Substitutions in a minibinder against cellulose synthase operon protein C

The binder covered a largely helical surface of cellulose synthase operon protein C from Rhodoplanes serenus, reaching from the N-terminal loop across an adjoining helix to acidic patches beside it. The target sequence may represent a single domain. All structures and binding outcomes described here were computed predictions, not measurements.

Target sequence: MAAEDFGQAIRFNPNDPEAFNNRCFSRAVLEQLDAALSDCNEALRLKPQYPDALDSRGLVHLKLGNADKAIADYDQALRMNPRMASALFGRGKAKLRKGDRSGGNADIDRAKGLDPTVAQEFESYGVR

Starting binder sequence: MEDSRDDFIKNSERFQKIFEKIQKKGGEPSLEELVEYLANVPSEDGEGARKFIRFFIKLYKELKKK

Backbone model:
């Protein structure tokens, strides 16, 4: 009801993988993690080769505490886009949570070299 | 930083319309309204969409504190 007023000219497109990815990321930042995961899964069903959605799902898994699944998604994103600072930083955080300090710190350092604001961005996502 | 945000908003008629709608509603959309709106943010590249989404979520959270 109120959603129609806010997005009056904007409607969710169930066949648009970008819309699902954007909603996944938004929900991840807003701590709606189960709903975010569902949206990211749908984005990747519609567009399986989608580094942004893999990066978003990695963030969801990271926030859910599933470091292994986060690393898997970030790995896949980085195979397609090796310079994606957010994916490097997220993978680094997941590796640290698994006790891989050297691998985690290497990923984080490279991410900061590519995007000096990436640590601050992840803090805003609720990732410490 | 604000100059960069202003340029971003000024460079997009869509972004300006979106910003005005948030201000018209008193800057306090529900979470459901926010995520549906943010789902439709155009993305020439993923970085642009994420920058915009971060901006609006930050604004939303600041308004909820008040």
């Amino acid at each position: 009801m109120a959603a129609e007023d806010f997005g009056q000219a904007i409607r969710f497109n169930p066949n648009d993988p970008e819309a699902f990815n954007n909603r996944c990321f938004s929900r991840a930042v807003l701590e709606q993690l189960d709903a975010a995961l569902s949206d990211c899964n749908e984005a990747l069903r519609l567009k399986p080769q989608y580094p942004d959605a893999l990066d978003s799902r990695g963030l969801v898994h990271l926030k859910l505490g599933n470091a292994d699944k986060a690393i898997a998604d970030y790995d896949q994103a980085l195979r397609m886009n090796p310079r994606m600072a957010s994916a490097l930083f997220g993978r680094g955080k997941a590796k640290l949570r698994k006790g891989d300090r050297s691998g985690g710190n290497a990923d984080i350092d490279r991410a900061k070299g590519l995007d000096p604001t990436v640590a601050q961005e992840f803090e805003s996502y609720g990732v410490r | 930083m604000e100059d960069s945000r202003d340029d971003f908003i000024k460079n997009s008629e869509r972004f300006q319309k979106i910003f005005e709608k948030i201000q018209k509603k008193g800057g306090e959309p529900s979470l459901e309204e926010l995520v549906e709106y943010l789902a439709n943010v155009p993305s020439e590249d993923g970085e642009g969409a994420r920058k915009f989404i971060r901006f609006f979520i930050k604004l939303y959270k600041e308004l909820k504190k008040k």

The 66-residue binder had three helices. Each variant was compared with the parent sequence, the best design up to that point, and its substitutions were discarded unless stated otherwise. Substituted positions always belong to the binder.

The first variant combined I to L at position 22, A to D at 39 and S to R at 43. I22 had contacted target F6, S43 had grazed target E18, and A39 had rested on target F12 and R23, with a backbone hydrogen bond to N22. The modelled interface deteriorated sharply, and the binder could not be placed reliably. Burying a carboxylate at the close-fitting alanine site may have been costly, although this was not tested alone.

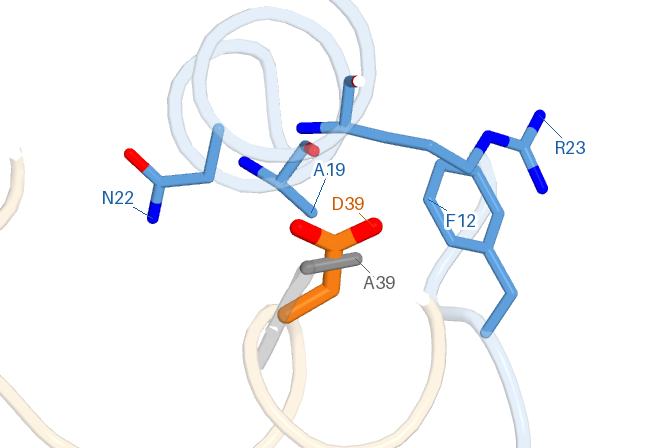
A to D at position 39 near target F12, N22 and R23, with the old side chain gray, the new one orange and target residues blue. These views use one predicted model apiece and draw its polar contacts as dashes; the description keeps to bonds found in a majority of the models.

E to N at position 33 shortened a side chain lying against target A3 and F6. The modelled interface was essentially unchanged. N33 only brushed target A2 and A3, and binder I22 lost contact with F6, suggesting that these peripheral contacts mattered little.

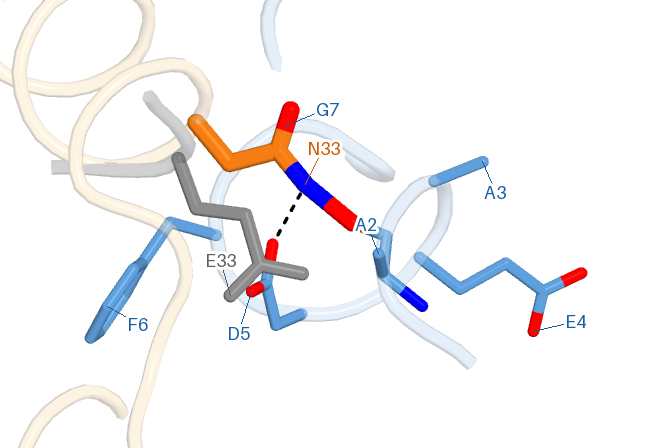
E to N at position 33, with target A2, A3 and F6.

Next came L to Q at position 34, N to D at 40 and R to A at 50. L34 had touched target L30, while N40 had met target I10 and hydrogen-bonded to the R11 backbone. R50 had lain on target F25, formed a salt bridge with D55 and hydrogen-bonded to S56 and the D52 backbone. A severe deterioration left no dependable modelled interface. Removing the arginine's network was one plausible cause among the three changes.

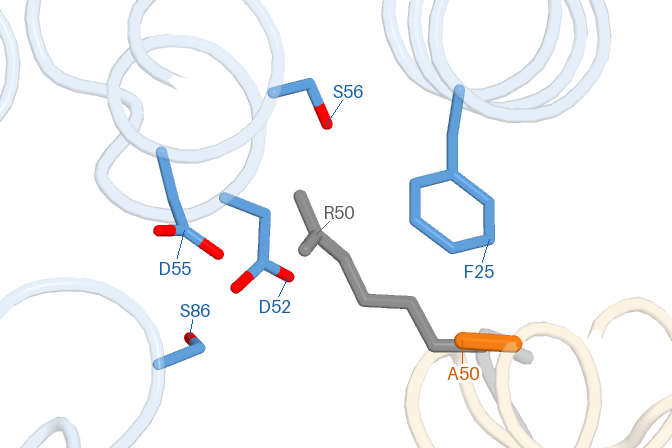
R to A at position 50, with target F25, D52, D55 and S56.

The same arginine was then replaced alone, by R to M at position 50. The modelled interface deteriorated. Methionine lay against target F25 and D52 but made neither the salt bridge nor the hydrogen bonds, implying that this acidic site needed a charged tip as well as a long chain.

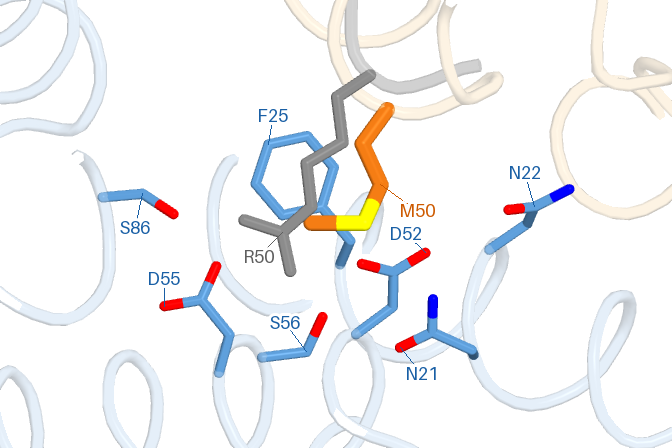
R to M at position 50, with target F25, D52, D55 and S56.

L to Q at position 38 altered a helix 2 residue seated on target S26. This caused a large deterioration, with no reliable binding pose predicted. A polar amide was probably poorly accommodated where leucine had been enclosed between the proteins.

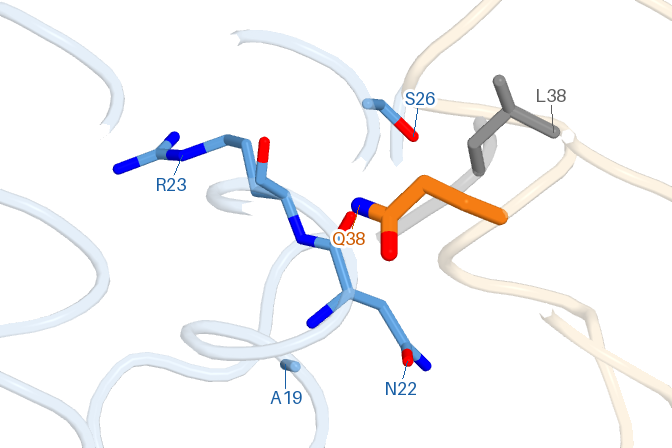
L to Q at position 38, with target N22, R23 and S26.

R to G at position 54 removed a side chain that had contacted target F25, formed a salt bridge with E121 and hydrogen-bonded to Y125. The modelled interface held about level. Glycine scarcely reached the target and binder E36 lost its salt bridge to target R23, but binder K51 now paired with target D115 and E121, possibly compensating.

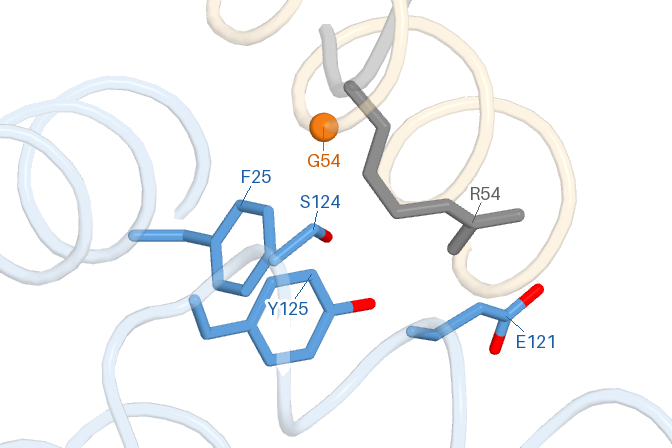
R to G at position 54, with target F25, E121 and Y125.

Another variant carried K to R at position 21, E to D at 36, I to G at 53 and R to S at 54. K21 had grazed target F6, E36 had contacted target F12 and R23, I53 had covered target N22, F25 and S26, and R54 had reached target E121 and Y125. The modelled interface deteriorated greatly, yielding no credible pose. Since glycine had been tolerated at 54, loss of the central isoleucine seemed the likelier cause.

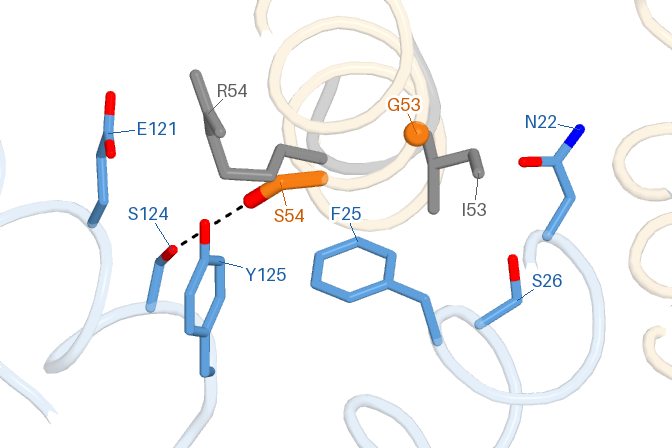
R to S at position 54 and I to G at 53, with target N22, F25, S26 and E121.

I to N at position 18, E to Q at 33, E to T at 36 and R to K at 50 were introduced together. I18 had brushed target I10, E33 had lain on target A3 and F6, E36 had paired with target R23, and R50 with target D55. The modelled interface improved, and this variant became the parent sequence. N18 hydrogen-bonded to target D5 and, with binder F15, contacted F6, which Q33 only skimmed. T36 met target I10, and K50 kept the contacts with target F25 and D55. Better engagement of the N-terminal loop may have helped, though no substitution could be credited individually.

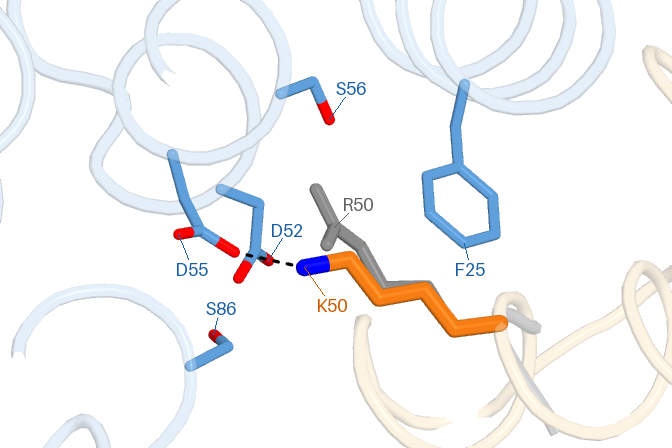
R to K at position 50, with target F25, D52 and D55.

The following variant had F to W at position 15, L to F at 34, Y to A at 37 and P to W at 42. F15 and Y37 had touched target F6, L34 target L30, and P42 target M1. Deterioration of the modelled interface was marked. Neither tryptophan made a lasting contact, F34 stayed on L30, and A37 touched target I10 instead of F6. Loss of aromatic packing around F6 probably contributed.

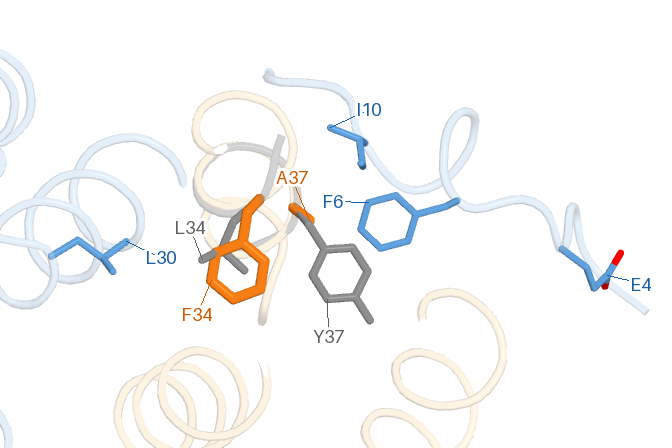
Y to A at position 37 and L to F at 34, with target F6, I10 and L30.

Q to A at position 23, V to A at 35 and E to K at 47 were then combined. Of the original residues, only V35 had consistently touched the target, at R23 and R27. The modelled interface deteriorated. A35 retained only R27, the other two positions remained out of contact, and binder F15 left target F6. Alanine may have underfilled the space beside the arginine side chains.

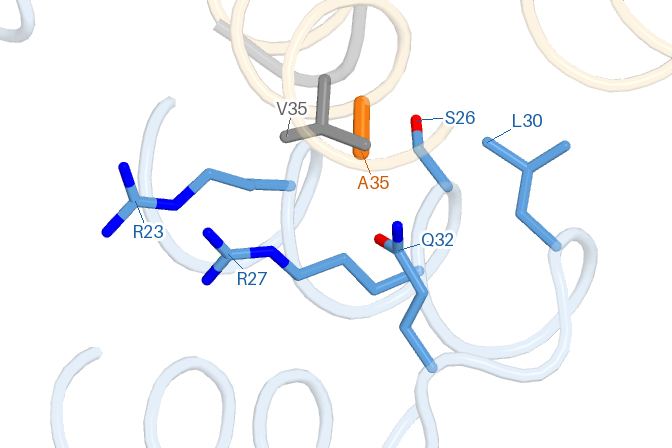
V to A at position 35, with target R23 and R27.

P to K at position 42, G to K at 48 and A to R at 49 added positive charge. P42 had touched target M1, A49 had just reached target N22, and G48 had made no stable contact. An improvement in the modelled interface made this the new parent sequence. K42 formed salt bridges with target D16 and E18, while R49 paired with target E18 and D52 and hydrogen-bonded to N22. K48 remained unengaged. Charge complementarity with this acidic patch was the likely explanation.

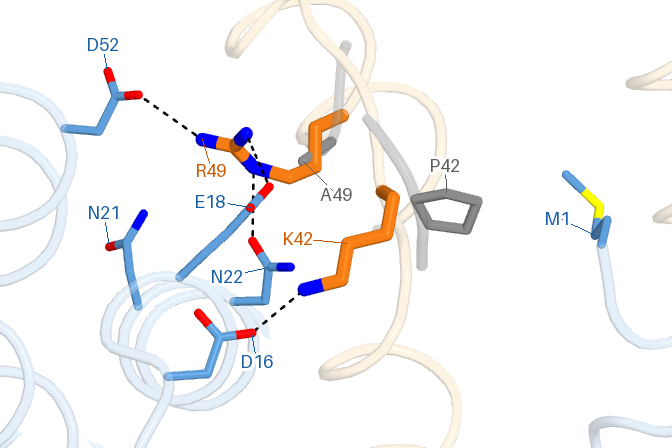
A to R at position 49 and P to K at 42, with target D16, E18, N22 and D52.

K to E at position 51 reversed the charge of a residue that had only grazed target E121. The modelled interface improved, and the substitution was carried forward. E51 had no persistent target contact, so the contacts did not explain the gain.

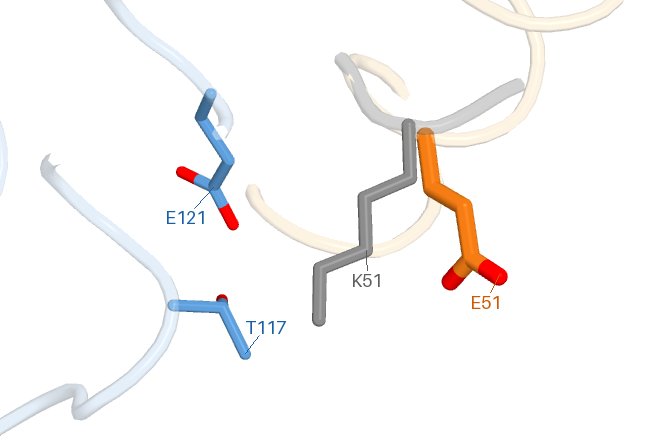
K to E at position 51, with target T117 and E121.

A further variant comprised F to Q at position 15, I to V at 22, Y to M at 37 and K to Q at 58. F15 had lain on target F6, I22 had skimmed target F6 and G7, and Y37 had spanned target E4, D5, F6 and I10. K58 had been unengaged. The modelled interface deteriorated steeply. Q15 and M37 merely brushed I10, V22 and Q58 made no lasting contact, and binder R14, N18 and F19 lost interactions with the loop. The cluster around F6 had apparently loosened.

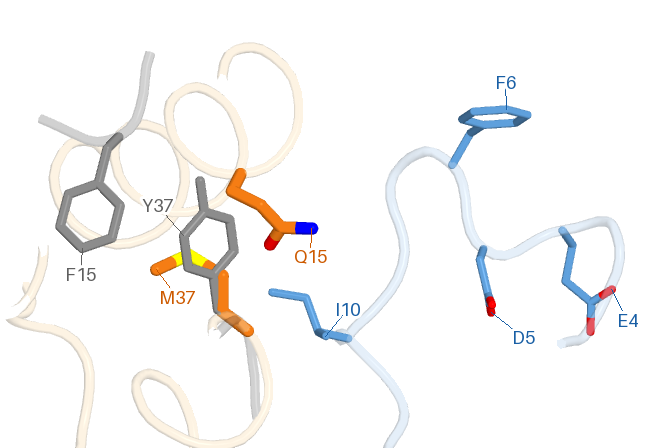
Y to M at position 37 and F to Q at 15, with target D5, F6 and I10.

V to A at position 35 and E to K at 47 were next joined by Y to W at 60. V35 had contacted target R23 and R27, E47 had sat near the like charges of target D115 and E121, and Y60 had touched target F6. The result was a deterioration of the modelled interface. K47 formed salt bridges with both acids, but A35 kept only R23 and W60 lost F6. Lost packing may have outweighed the new charge pairs, although positions 35 and 47 were never varied independently in these two variants.

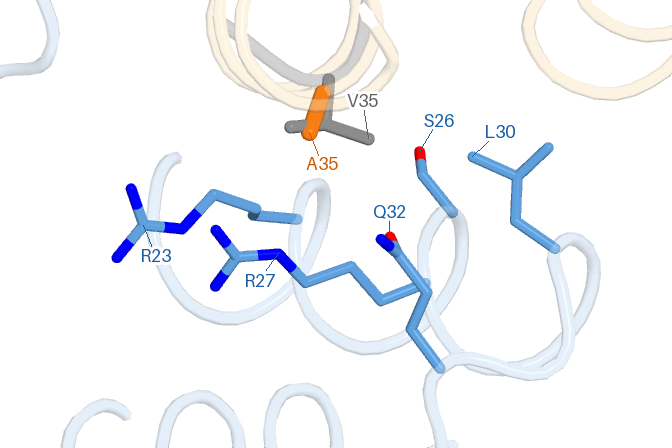
V to A at position 35, with target R23, S26 and R27.

A to I at position 39, R to L at 49, F to D at 52 and I to Y at 53 were made together. A39 had fitted against target F12 and A19, R49 had paired with target E18 and D52, F52 had touched target M1, and I53 had covered target N22, F25 and S26. The modelled interface deteriorated drastically, and no trustworthy pose emerged. Crowding at 39 and 53, or loss of the salt bridges, could have been responsible.

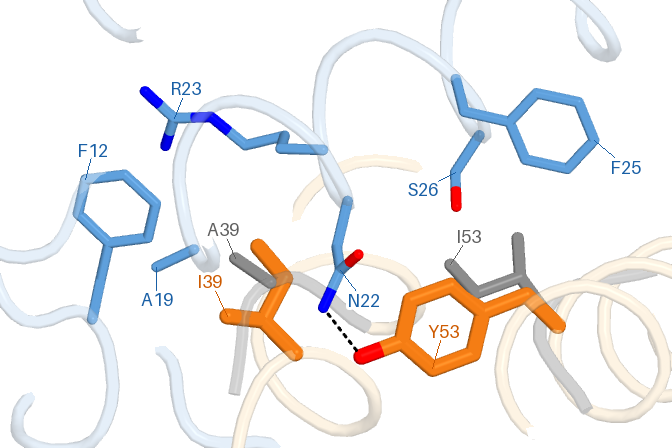
A to I at position 39 and I to Y at 53, with target F12, A19, F25 and S26.

Another combination was N to G at position 40, V to I at 41, E to I at 47 and R to A at 54. N40 had hydrogen-bonded to target E4 and the R11 backbone, V41 had contacted target M1 and N22, E47 had neighboured target D115 and E121, and R54 had engaged target F25, E121 and Y125. A large deterioration of the modelled interface followed. G40 and I47 made no stable contact, I41 kept only its backbone bond to N22, and A54 touched only Y125. Losing N40 may have loosened the hold on the loop. R54 may also have mattered more once K51 was no longer available to compensate.

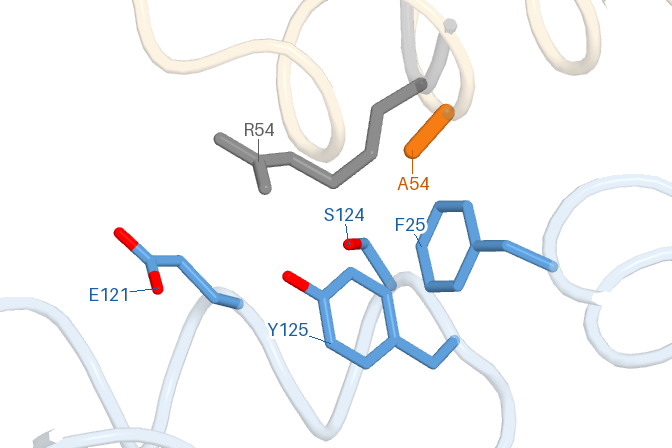
R to A at position 54, with target F25, E121 and Y125.

F to K at position 15, I to V at 22, P to L at 29 and L to F at 38 were also examined. The first three original residues had bordered target F6, and L38 had rested on target S26. The modelled interface deteriorated substantially, and the binder shifted. F38 spread over target N22, F25 and S26. V22 and L29 touched F6, but K15 and binder N18 lost it. The bulkier ring at 38 may have displaced the binder despite its added contacts.

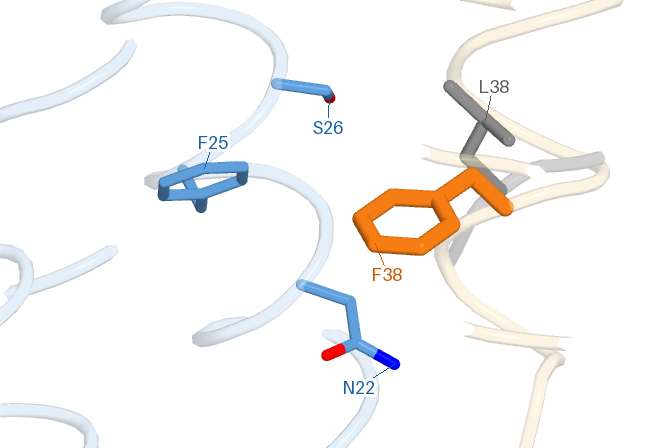
L to F at position 38, with target N22, F25 and S26.

Y to M at position 37 was tested alone, replacing the ring that had spanned target E4, D5, F6 and I10. The modelled interface deteriorated. M37 kept only I10, and binder R14, F15 and N18 lost interactions with target D5 and F6. The tyrosine thus appeared to hold the loop in place for its neighbours, which a flexible methionine could not do.

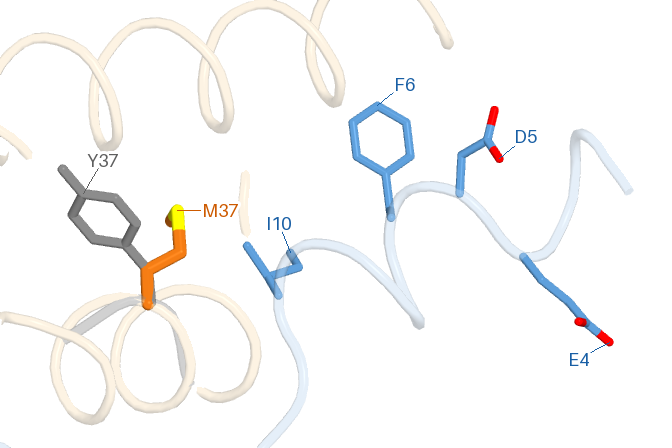
Y to M at position 37, with target E4, D5, F6 and I10.

The best design overall was the parent sequence obtained with K to E at position 51. It also carried N18, Q33, T36, K42, K48, R49 and K50, and its confidently modelled interface was greatly improved over the start.

Final binder sequence: MEDSRDDFIKNSERFQKNFEKIQKKGGEPSLEQLVTYLANVKSEDGEKRKEFIRFFIKLYKELKKK

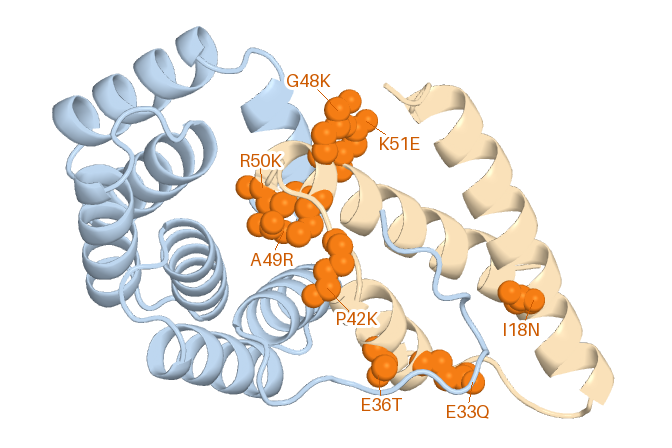
The final complex, with the target pale blue, the binder pale orange and side chains that differ from the start as orange spheres.

Overall, the predictions favored a close-fitting aliphatic centre, with binder V35, L38, A39 and I53 against the target stretch from A19 to R27. Target F6 and its loop were best served by aromatic Y37, supported by F15 and Y60 and by hydrogen bonds from N18 and N40. Long basic side chains at binder positions 42, 49 and 50 suited target D16, E18, D52 and D55. Single substitutions argued against a polar residue at 38, an uncharged one at 50 and a nonaromatic one at 37, whereas positions 33 and 54 were tolerant in the starting design. Combined variants argued, less directly, against resizing the central side chains. Extra positive charge was not favored everywhere: glutamate was preferred to lysine at 51, and both variants with lysine at 47 fared worse.